Antibody variants against a bacterial DUF433 domain-containing protein

The target, a DUF433 domain-containing protein: MVDWRQHFTRDPNVCHGQLCAKGTRVLITNILDSLAEGATRDEILASYPSLRVEHVEAAMCYAAELAREESILPVTDL

The starting antibody Fv, numbered sequentially along each chain: VH: QVQLVQSGAEVKKPGESVKVSCKASGYTSDEDVYHWVRQAPGQGLEWMGWIFLYLLSTQYNEKFKGRVTITADKSTSTAYMELSSLRSEDTAVYYCARWYLDDEYWGQGTTVTVSS VL: DIQMTQSPSSLSASVGDRVTITCKASQNVRDNLAWYQQKPGKAPKLLISSATYLQSGVPSRFSGSGSGTDFTLTISSLQPEDFATYFCQQQTPKSFTFGQGTKVEIK

Structure prediction before any mutation:
């Protein structure tokens, strides 16, 4: 699994301090939202030409790690 | 310096096919994306499709799906666009463009004329 | 399929004028919007990517703004070399759609 930490950056002067693909101006949330909307990795890379394959793979690894490590809110709480 | 050189002008009859080449020179990468865009005389720009060299995956504009095939040869850094079942409406200048990082490069265009 | 509508279709302007061209998308395209300049007989030239990012070598009189569905290209002080046709293009995953173009002519 890709070590996503080395593929991201959080620079207040780029993307307003939000989590971005390293060396680009592309938000990690743009990558994840695109995947959630049904875009393939290759379609994302065609739309964001500053991205590399590692950026998309790292975004997926990051999301998977968050899902394993997050506290789960009870589904019965409303 | 990346430079894109396209094949020469073509004159075709309706029902024939055309295959346009686009050779890249200078720095290239397996993560290059090549787009094909056409422009009919006096008209706007129309996106036809792309090829991503990493796995040679493609996406086509639905308007051309079934008639367009985009391929590439990584060893020669050349992308190809083939349009079949030509009609007079396919008369246009056909461009290739390479999008990579923050850079965009365009070929010189290939004029394809479809006439009876 | 995402439709891109530019306004105006053409305009006449003088050197030194401030020129504004708008582009509307039929769906949210986030910031995946590019602006191109095209002169007769030439390939398009990318001016602005990601709605607001000026490309290297493009004069600072060009600027882009907007996100979502409404986008604007501004030329703050029109120069003789800026008389051309301008296109917006949405670049979201799955499709790439150009606007119909805006021709900027000398008055």
């Amino acid at each position: 699994m890709v070590d996503w930490r080395q593929h991201f950056t959080r620079d207040p002067n780029v993307c307003h301090g939000q989590l971005c693909a390293k060396g680009t101006r592309v938000l990690i949330t743009n990558i994840l939202d695109s995947l959630a909307e049904g875009a393939t990795r290759d379609e994302i890379l065609a739309s964001y030409p500053s991205l590399r394959v590692e950026h998309v793979e790292a975004a997926m690894c990051y999301a998977a790690e968050l899902a394993r490590e997050e506290s789960i809110l009870p589904v019965t709480d409303l | 310096q990346v430079q894109l050189v396209q094949s020469g002008a073509e004159v075709k009859k309706p029902g024939e096919s055309v295959k346009v080449s686009c050779k890249a020179s200078g720095y290239t990468s397996d993560e290059d994306v090549y787009h094909w865009v056409r422009q009919a005389p006096g008209q706007g720009l129309e996106w036809m499709g792309w090829i991503f060299l990493y796995l040679l995956s493609t996406q086509y504009n639905e308007k051309f799906k079934g008639r367009v095939t985009i391929t590439a040869d990584k060893s020669t850094s050349t992308a190809y666009m083939e349009l079949s079942s030509l009609r007079s409406e396919d008369t246009a200048v056909y461009y290739c463009a390479r999008w990579y990082l923050d850079d965009e490069y365009w070929g010189q265009g290939t004029t394809v004329t479809v006439s009876s | 399929d995402i439709q891109m509508t530019q306004s105006p279709s053409s305009l006449s302007a003088s050197v030194g004028d401030r020129v504004t061209i708008t582009c509307k998308a039929s769906q949210n395209v986030r910031d995946n919007l590019a602006w191109y300049q095209q002169k007769p007989g030439k390939a398009p030239k990318l001016l602005i990517s990601s709605a607001t990012y000026l490309q290297s070598g493009v004069p600072s009189r060009f600027s882009g703004s907007g996100s979502g569905t409404d986008f604007t290209l501004t030329i703050s002080s029109l120069q003789p070399e800026d008389f051309a046709t301008y296109f917006c293009q949405q670049q979201t995953p799955k499709s790439f759609t150009f606007g119909q173009g805006t021709k900027v002519e000398i008055k």

All structures here are computer models, and every effect on binding is predicted from them rather than measured.

1. Q: What happens with leucine in place of heavy Val33 and aspartate in place of heavy Leu101? A: The variant is more likely to bind, by the model, and becomes the parent, the design that further mutations build on. In CDR-H1, leucine rests against target Ala46 as valine does, perhaps filling the space better. In CDR-H3, aspartate gives up faint contacts with target Pro49, Ser50 and Arg52. Heavy Gln59 and Tyr100 gain packing on target Glu43 and Pro49 respectively, while heavy Glu31 loses target Arg52 and Val53. Neither mutation can be credited alone.

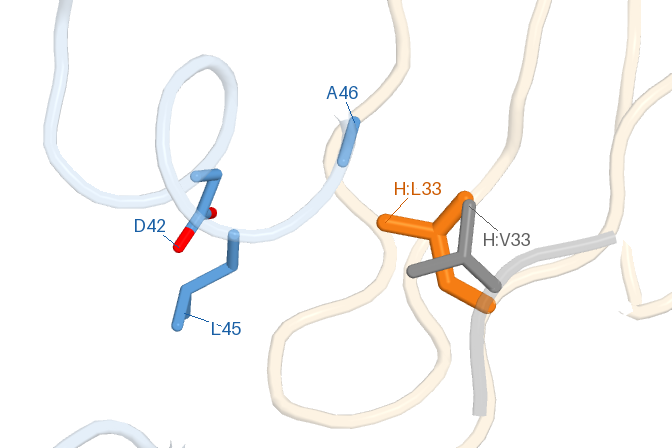
Leucine in place of heavy Val33 near target Asp42, Leu45 and Ala46, with the old side chain gray, the new one orange and the target blue. These views use one predicted model apiece and draw its polar contacts as dashes; the discussion ignores those that don't recur across predictions.

2. Q: How does arginine in place of heavy Trp99 fare? A: The model rates it less likely to bind than the parent. This CDR-H3 tryptophan only grazes target Pro49, whereas arginine packs against it and hydrogen-bonds to the backbone of target Ala46. Heavy Glu31 also gains a salt bridge to target Arg52. However, heavy Phe52, Gln59 and Tyr100 lose packing on target Val53, Glu43 and Pro49 respectively, which may outweigh those gains.

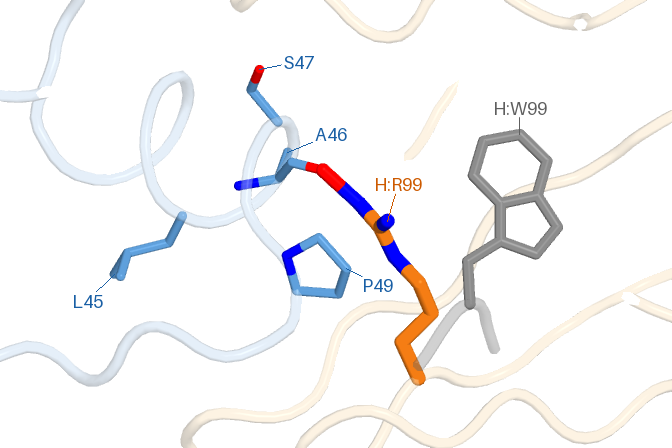
Arginine in place of heavy Trp99, beside target Ala46, Ser47 and Pro49.

3. Q: What about isoleucine in place of light Asn32 and serine in place of light Pro93? A: Predicted binding becomes far less likely. In the parent, Asn32 of CDR-L1 hydrogen-bonds to and lies against target Tyr48, while Pro93 of CDR-L3 nestles among target Ala39, Glu43 and Ser47. The variant cannot be placed reliably, so its contacts are unknown. Losing the rigid proline ring may loosen the loop.

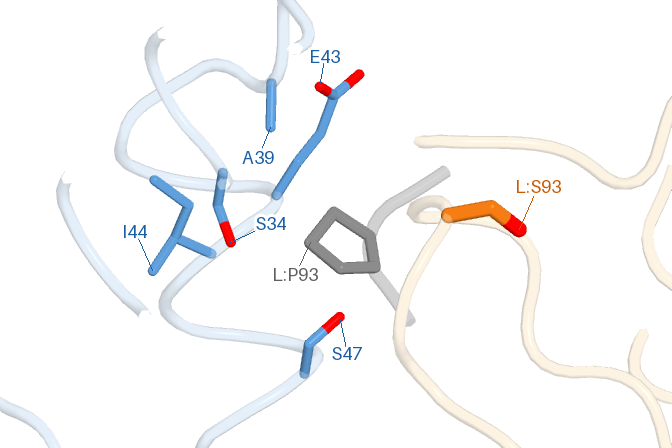
Serine in place of light Pro93, overlaid on the parent's pose near target Ala39, Glu43 and Ser47.

4. Q: What follows from serine in place of light Thr92 and leucine in place of light Phe96? A: This pair is far less likely to bind, by the model. Both sit in CDR-L3, where Thr92 makes a backbone hydrogen bond to target Ser47 and Phe96 covers target Ala46 and Ser47. No dependable pose emerges. Serine could in principle keep a backbone bond, so the missing aromatic ring is a plausible but unproven cause.

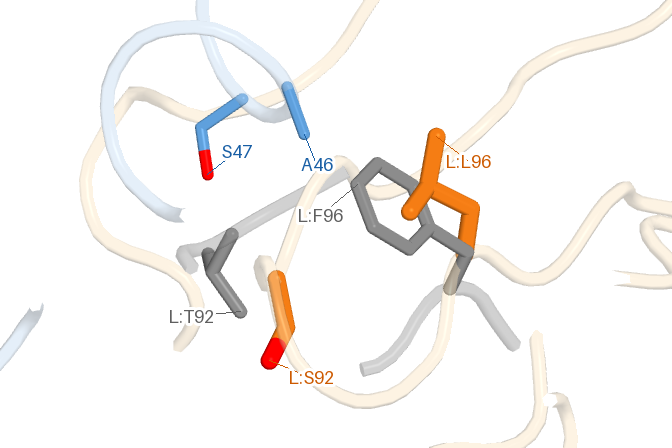
Serine in place of light Thr92 and leucine in place of light Phe96, with target Ala46 and Ser47.

5. Q: And arginine in place of heavy Tyr100, with alanine in place of light Phe96? A: The model finds this variant less likely to bind and leaves its position uncertain. The mutations remove the rings that lie against target Pro49 and against target Ala46 and Ser47, respectively. Alanine probably leaves a gap, though the arginine may contribute too.

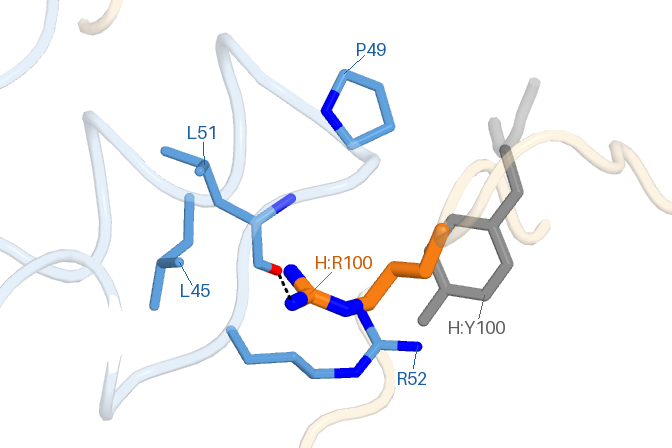
Arginine in place of heavy Tyr100, near target Pro49, Leu51 and Arg52.

6. Q: What do isoleucine in place of heavy Tyr54 and threonine in place of heavy Tyr100 do? A: The predicted chance of binding is about the same, and the parent stays. In CDR-H2, isoleucine loses tyrosine's packing on target Arg41 and Val53, while the threonine merely brushes target Pro49. Heavy Phe52 also leaves target Val53. In possible compensation, heavy Asp101 hydrogen-bonds to target Ser50, and heavy Glu31 is no longer near the like charge of target Glu54.

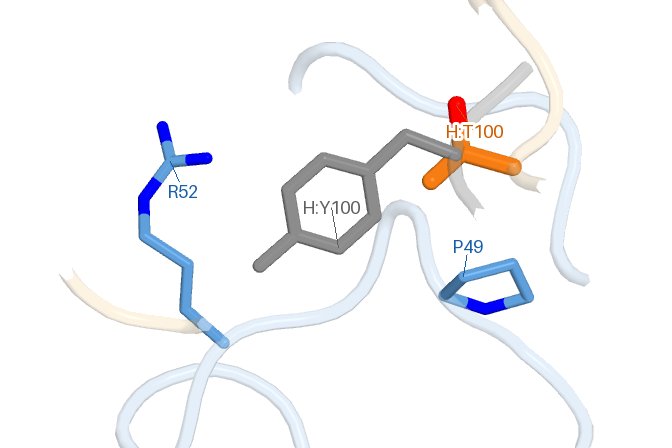
Threonine in place of heavy Tyr100, with target Pro49 and Arg52.

7. Q: How does the antibody respond to asparagine in place of heavy Trp50 and lysine in place of light Pro93? A: It is far less likely to bind, according to the model. Trp50 of CDR-H2 spreads over Asp42, Glu43 and Ala46 on a target helix, and light Pro93 meets that same Glu43. With no trustworthy structure for the variant, one can only infer that small asparagine and flexible lysine replace this packing poorly.

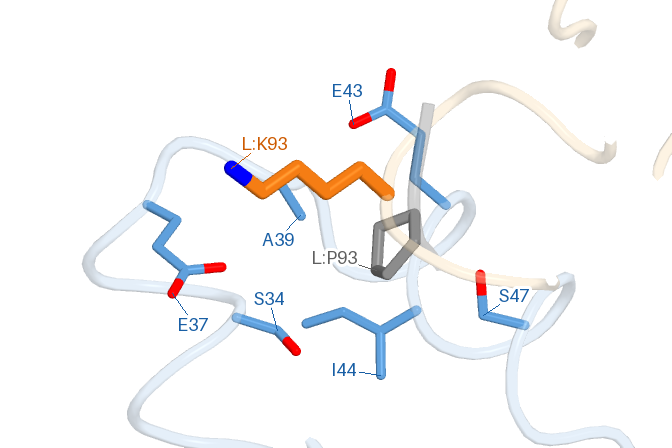
Lysine in place of light Pro93, laid onto the parent's pose near target Glu37, Ala39, Glu43 and Ser47.

8. Q: What comes of histidine in place of heavy Trp50 and lysine in place of heavy Gln59? A: The computed likelihood of binding falls sharply, and the bound arrangement is unresolved. Histidine offers the target helix less surface than tryptophan, and lysine replaces a CDR-H2 glutamine that hydrogen-bonds to and packs against target Glu43. A positive charge might seem to suit this acidic patch, but it does not rescue this pair.

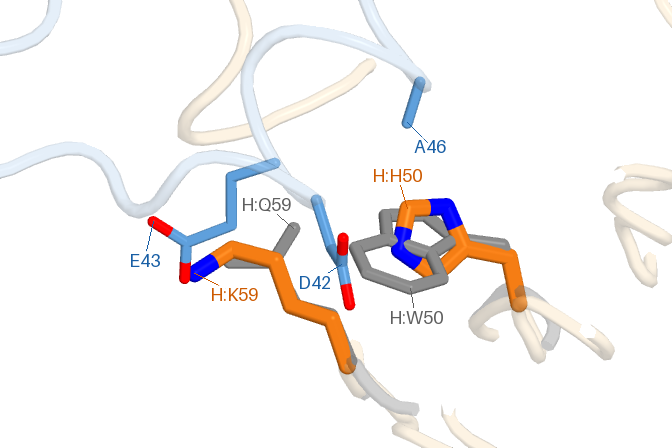
Histidine in place of heavy Trp50 and lysine in place of heavy Gln59, overlaid on the parent's pose by target Asp42, Glu43 and Ala46.

9. Q: What about leucine in place of heavy Tyr100 and glutamate in place of light Pro93? A: By the model, binding is far less likely. The parent's tyrosine touches target Pro49, and its proline meets target Ala39, Glu43 and Ser47. The new contacts cannot be assigned with confidence. Glutamate would bring a negative charge near target Glu43 while freeing the loop's backbone, and either could hurt.

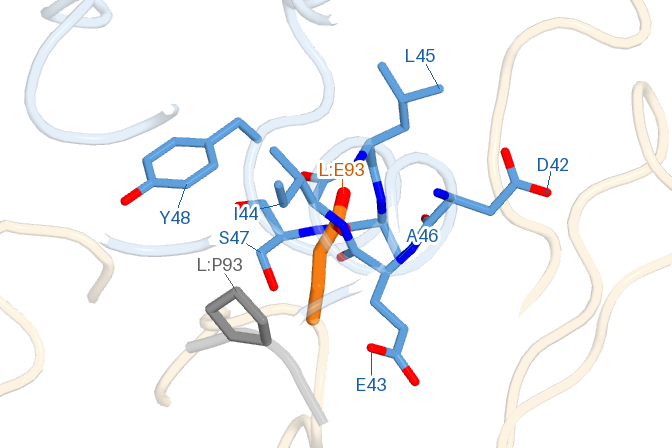
Glutamate in place of light Pro93, superimposed on the parent's pose along target Asp42 to Tyr48.

10. Q: What is the effect of threonine in place of heavy Leu33 and methionine in place of light Gln91? A: The variant is about as likely to bind as the parent, by the model, and is not kept. Threonine scarcely reaches target Ala46. Methionine, in CDR-L3, retains the backbone hydrogen bond to target Ser47. A salt bridge from heavy Asp102 to target Arg25 appears, perhaps offsetting reduced packing by heavy Phe52 and Tyr100 and the lost hydrogen bond from light Asn32 to target Tyr48.

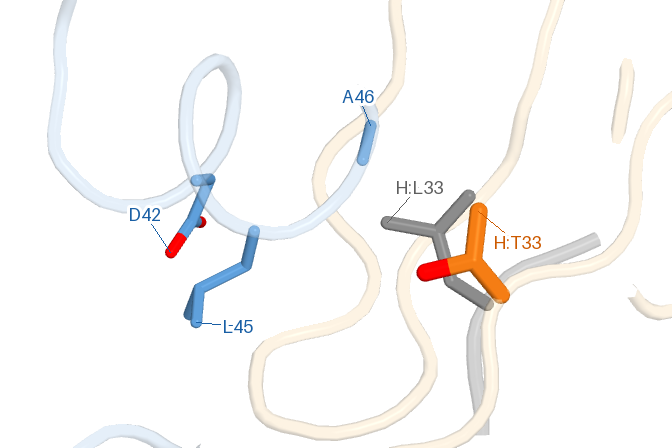
Threonine in place of heavy Leu33, facing target Asp42, Leu45 and Ala46.

11. Q: How do arginine in place of heavy Ser57 and threonine in place of light Lys94 fare? A: Together they make predicted binding far less likely. Ser57 of CDR-H2 hydrogen-bonds to target Asp42. Lys94 of CDR-L3 forms a salt bridge with target Glu43 and a hydrogen bond to the backbone of target Gly38. The model settles on no clear complex, but threonine cannot supply that salt bridge, and arginine may be too long for serine's spot.

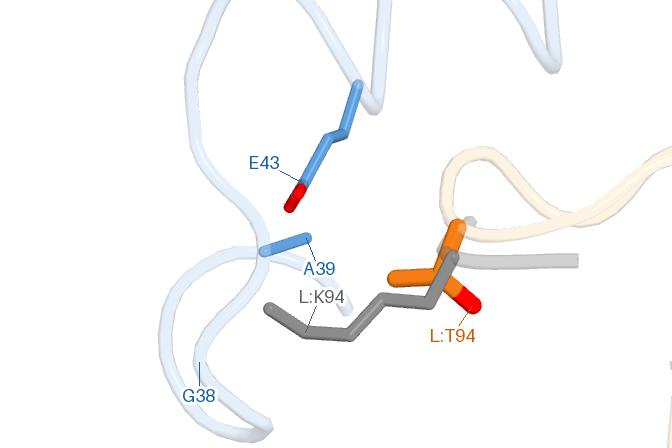
Threonine in place of light Lys94, laid onto the parent's pose near target Gly38, Ala39 and Glu43.

12. Q: What does tyrosine in place of light Pro93 do by itself? A: It leaves the antibody less likely to bind, by the model. This isolates the position, suggesting that proline's compact fit against target Ala39, Glu43 and Ser47, or its shaping of the loop, matters. The variant's pose is too uncertain to tell these explanations apart.

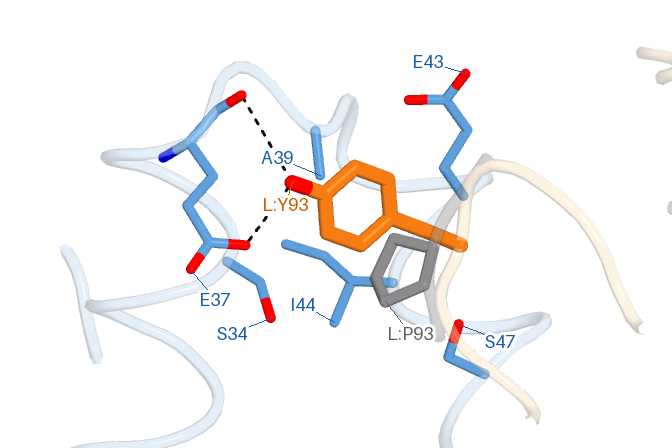
Tyrosine in place of light Pro93, among target Ala39, Glu43, Ile44 and Ser47.

13. Q: And tyrosine in place of heavy Leu33? A: The model judges it far less likely to bind and offers no reliable placement. Valine and leucine both pack on target Ala46 from here, and threonine is tolerated in variant 10. The space against the helix therefore seems too tight for a large aromatic ring.

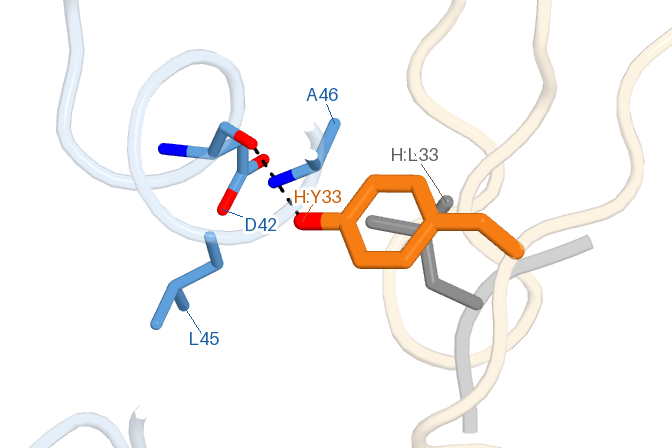
Tyrosine in place of heavy Leu33, with target Asp42, Leu45 and Ala46.

14. Q: What happens with serine in place of heavy Leu55? A: This variant is far more likely to bind, by the model, and becomes the parent. The CDR-H2 leucine only skims target Arg41, whereas serine hydrogen-bonds to target Asp42, joining heavy Ser57 there. Trading an underused hydrophobic group for a hydroxyl beside a carboxylate probably explains much of the gain. Heavy Glu31 also regains its packing on target Arg52 and Val53 and its hydrogen bond to the latter's backbone, although heavy Tyr100 loses its packing on target Pro49.

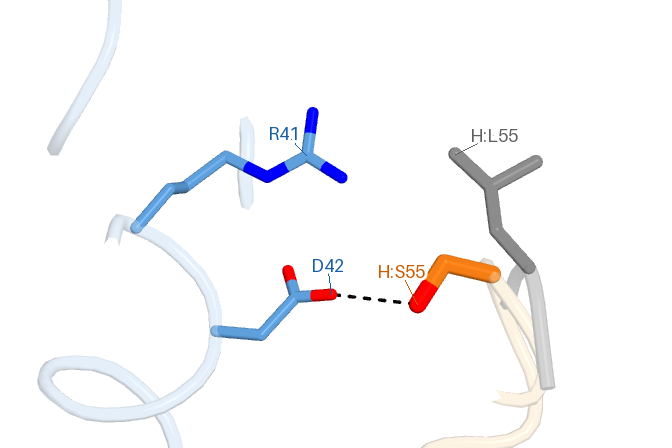
Serine in place of heavy Leu55, next to target Arg41 and Asp42.

15. Q: What follows from leucine in place of heavy Ser57 and isoleucine in place of light Asn32? A: Binding is predicted to be far less likely than for the new parent. Neither new side chain can form the old hydrogen bonds, to target Asp42 and Tyr48 respectively, and no convincing pose shows what replaces them. Leucine may crowd the aspartate, or isoleucine may fit badly against the tyrosine.

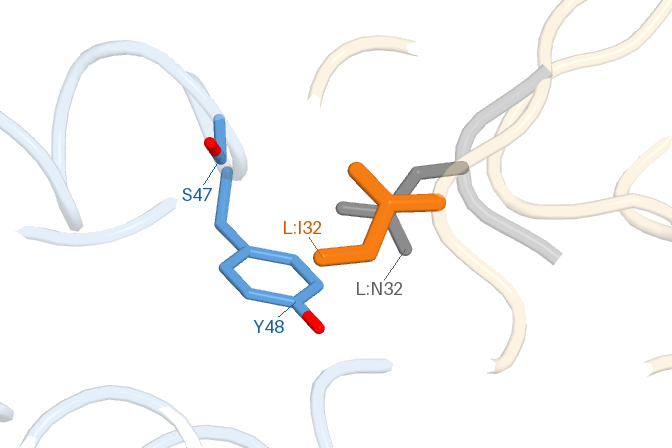
Isoleucine in place of light Asn32, near target Ser47 and Tyr48.

16. Q: What about arginine in place of heavy Trp99 and leucine in place of light Asn32? A: The model rates the pair more likely to bind, and both mutations are carried forward. Arginine packs on target Pro49, as tryptophan does in this parent. Leucine keeps the packing on target Tyr48 without the hydrogen bond, which thus appears dispensable. Light Arg30 gains a hydrogen bond to target Ser34 and light Lys94 one to the backbone of target Gly38, while light Phe96 loses target Ser47. Arginine alone fares worse in variant 2, but the parent differs there, so the credit cannot be assigned to leucine.

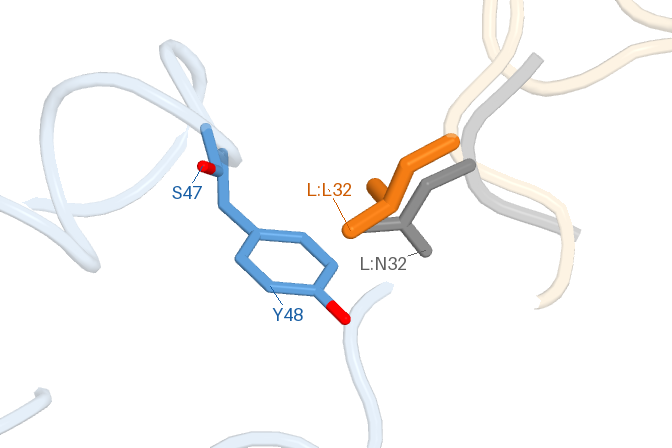
Leucine in place of light Asn32, beside target Ser47 and Tyr48.

17. Q: What comes of tyrosine in place of heavy Gln59 and serine in place of light Pro93? A: The result is far less likely to bind, by the model. Tyrosine loses glutamine's hydrogen bond to target Glu43 and hardly meets that residue. Serine exchanges proline's packing on target Ala39 and Ser47 for contact with Glu43 and a backbone hydrogen bond to Ser47. Light Lys94 also loses its bond to target Gly38. The new contacts seem a poor substitute for the old.

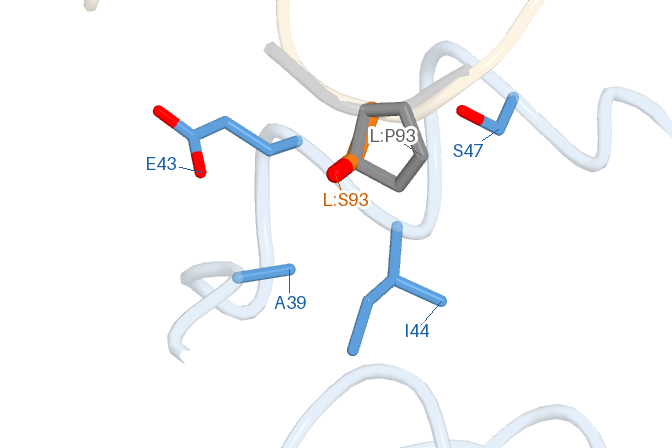
Serine in place of light Pro93, with target Ala39, Glu43, Ile44 and Ser47.

18. Q: How do threonine in place of heavy Ser55 and alanine in place of heavy Ser57 fare? A: Predicted binding becomes less likely, so the parent stays. Threonine preserves the hydrogen bond to target Asp42, but alanine can only rest against that residue, and heavy Tyr54 loses its packing on target Arg41. The aspartate may prefer a hydroxyl at both positions, though threonine's extra methyl group could also be responsible.

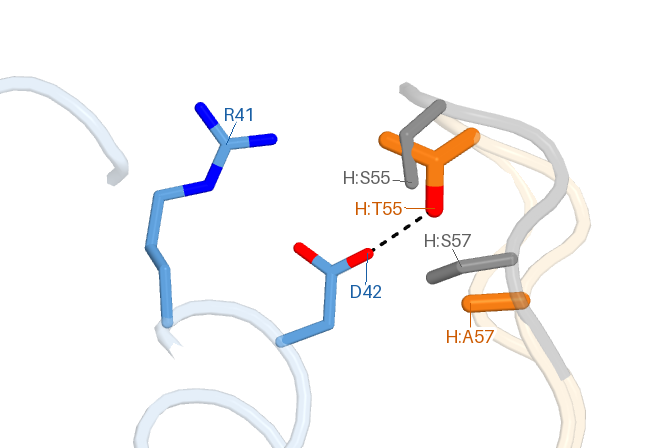
Threonine in place of heavy Ser55 and alanine in place of heavy Ser57, by target Arg41 and Asp42.

The best design overall is variant 16, which is far more likely to bind than the starting antibody, by the model. It carries heavy Leu33, Ser55, Arg99 and Asp101, together with light Leu32.

Its sequence: VH: QVQLVQSGAEVKKPGESVKVSCKASGYTSDEDLYHWVRQAPGQGLEWMGWIFLYSLSTQYNEKFKGRVTITADKSTSTAYMELSSLRSEDTAVYYCARRYDDDEYWGQGTTVTVSS VL: DIQMTQSPSSLSASVGDRVTITCKASQNVRDLLAWYQQKPGKAPKLLISSATYLQSGVPSRFSGSGSGTDFTLTISSLQPEDFATYFCQQQTPKSFTFGQGTKVEIK

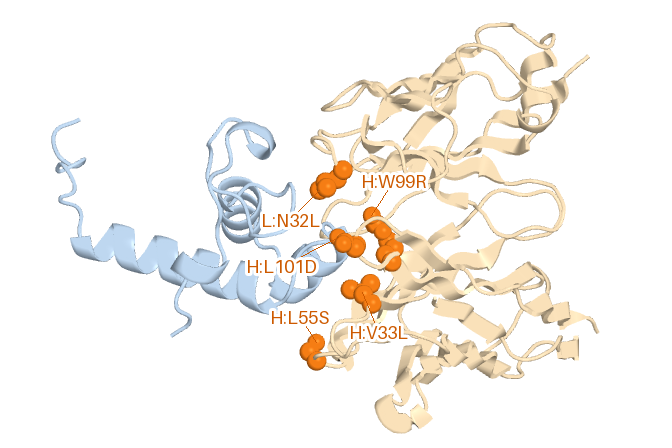
The whole final complex, with the target pale blue, the antibody pale orange and the side chains that differ from the start as orange spheres.

The predictions favor a binder that combines polar contacts with close packing along the target helix around Asp42 to Ser47. Target Asp42 suits the small hydroxyls of heavy Ser55 and Ser57, and target Glu43 suits the amide of heavy Gln59 and the charge of light Lys94. Aromatic heavy Trp50, heavy Phe52 and light Phe96 cover the helix, with medium-sized heavy Leu33 against target Ala46 and compact light Pro93 against target Ala39 and Ser47.

Around this core, light Leu32 meets target Tyr48, heavy Arg99 meets target Pro49, heavy Glu31 lies on target Arg52 and Val53, and heavy Asp102 pairs with target Arg25. Heavy positions 54 and 100 appear more forgiving, as does light position 91, which bonds through the backbone.

The predictions argue against a bulky ring at heavy 33 and against replacing light Pro93. On the evidence of paired mutations, they also disfavor smaller residues at heavy 50 or light 96, large ones at heavy 57, and replacing the polar partners of target Asp42 and Glu43, even with a new positive charge.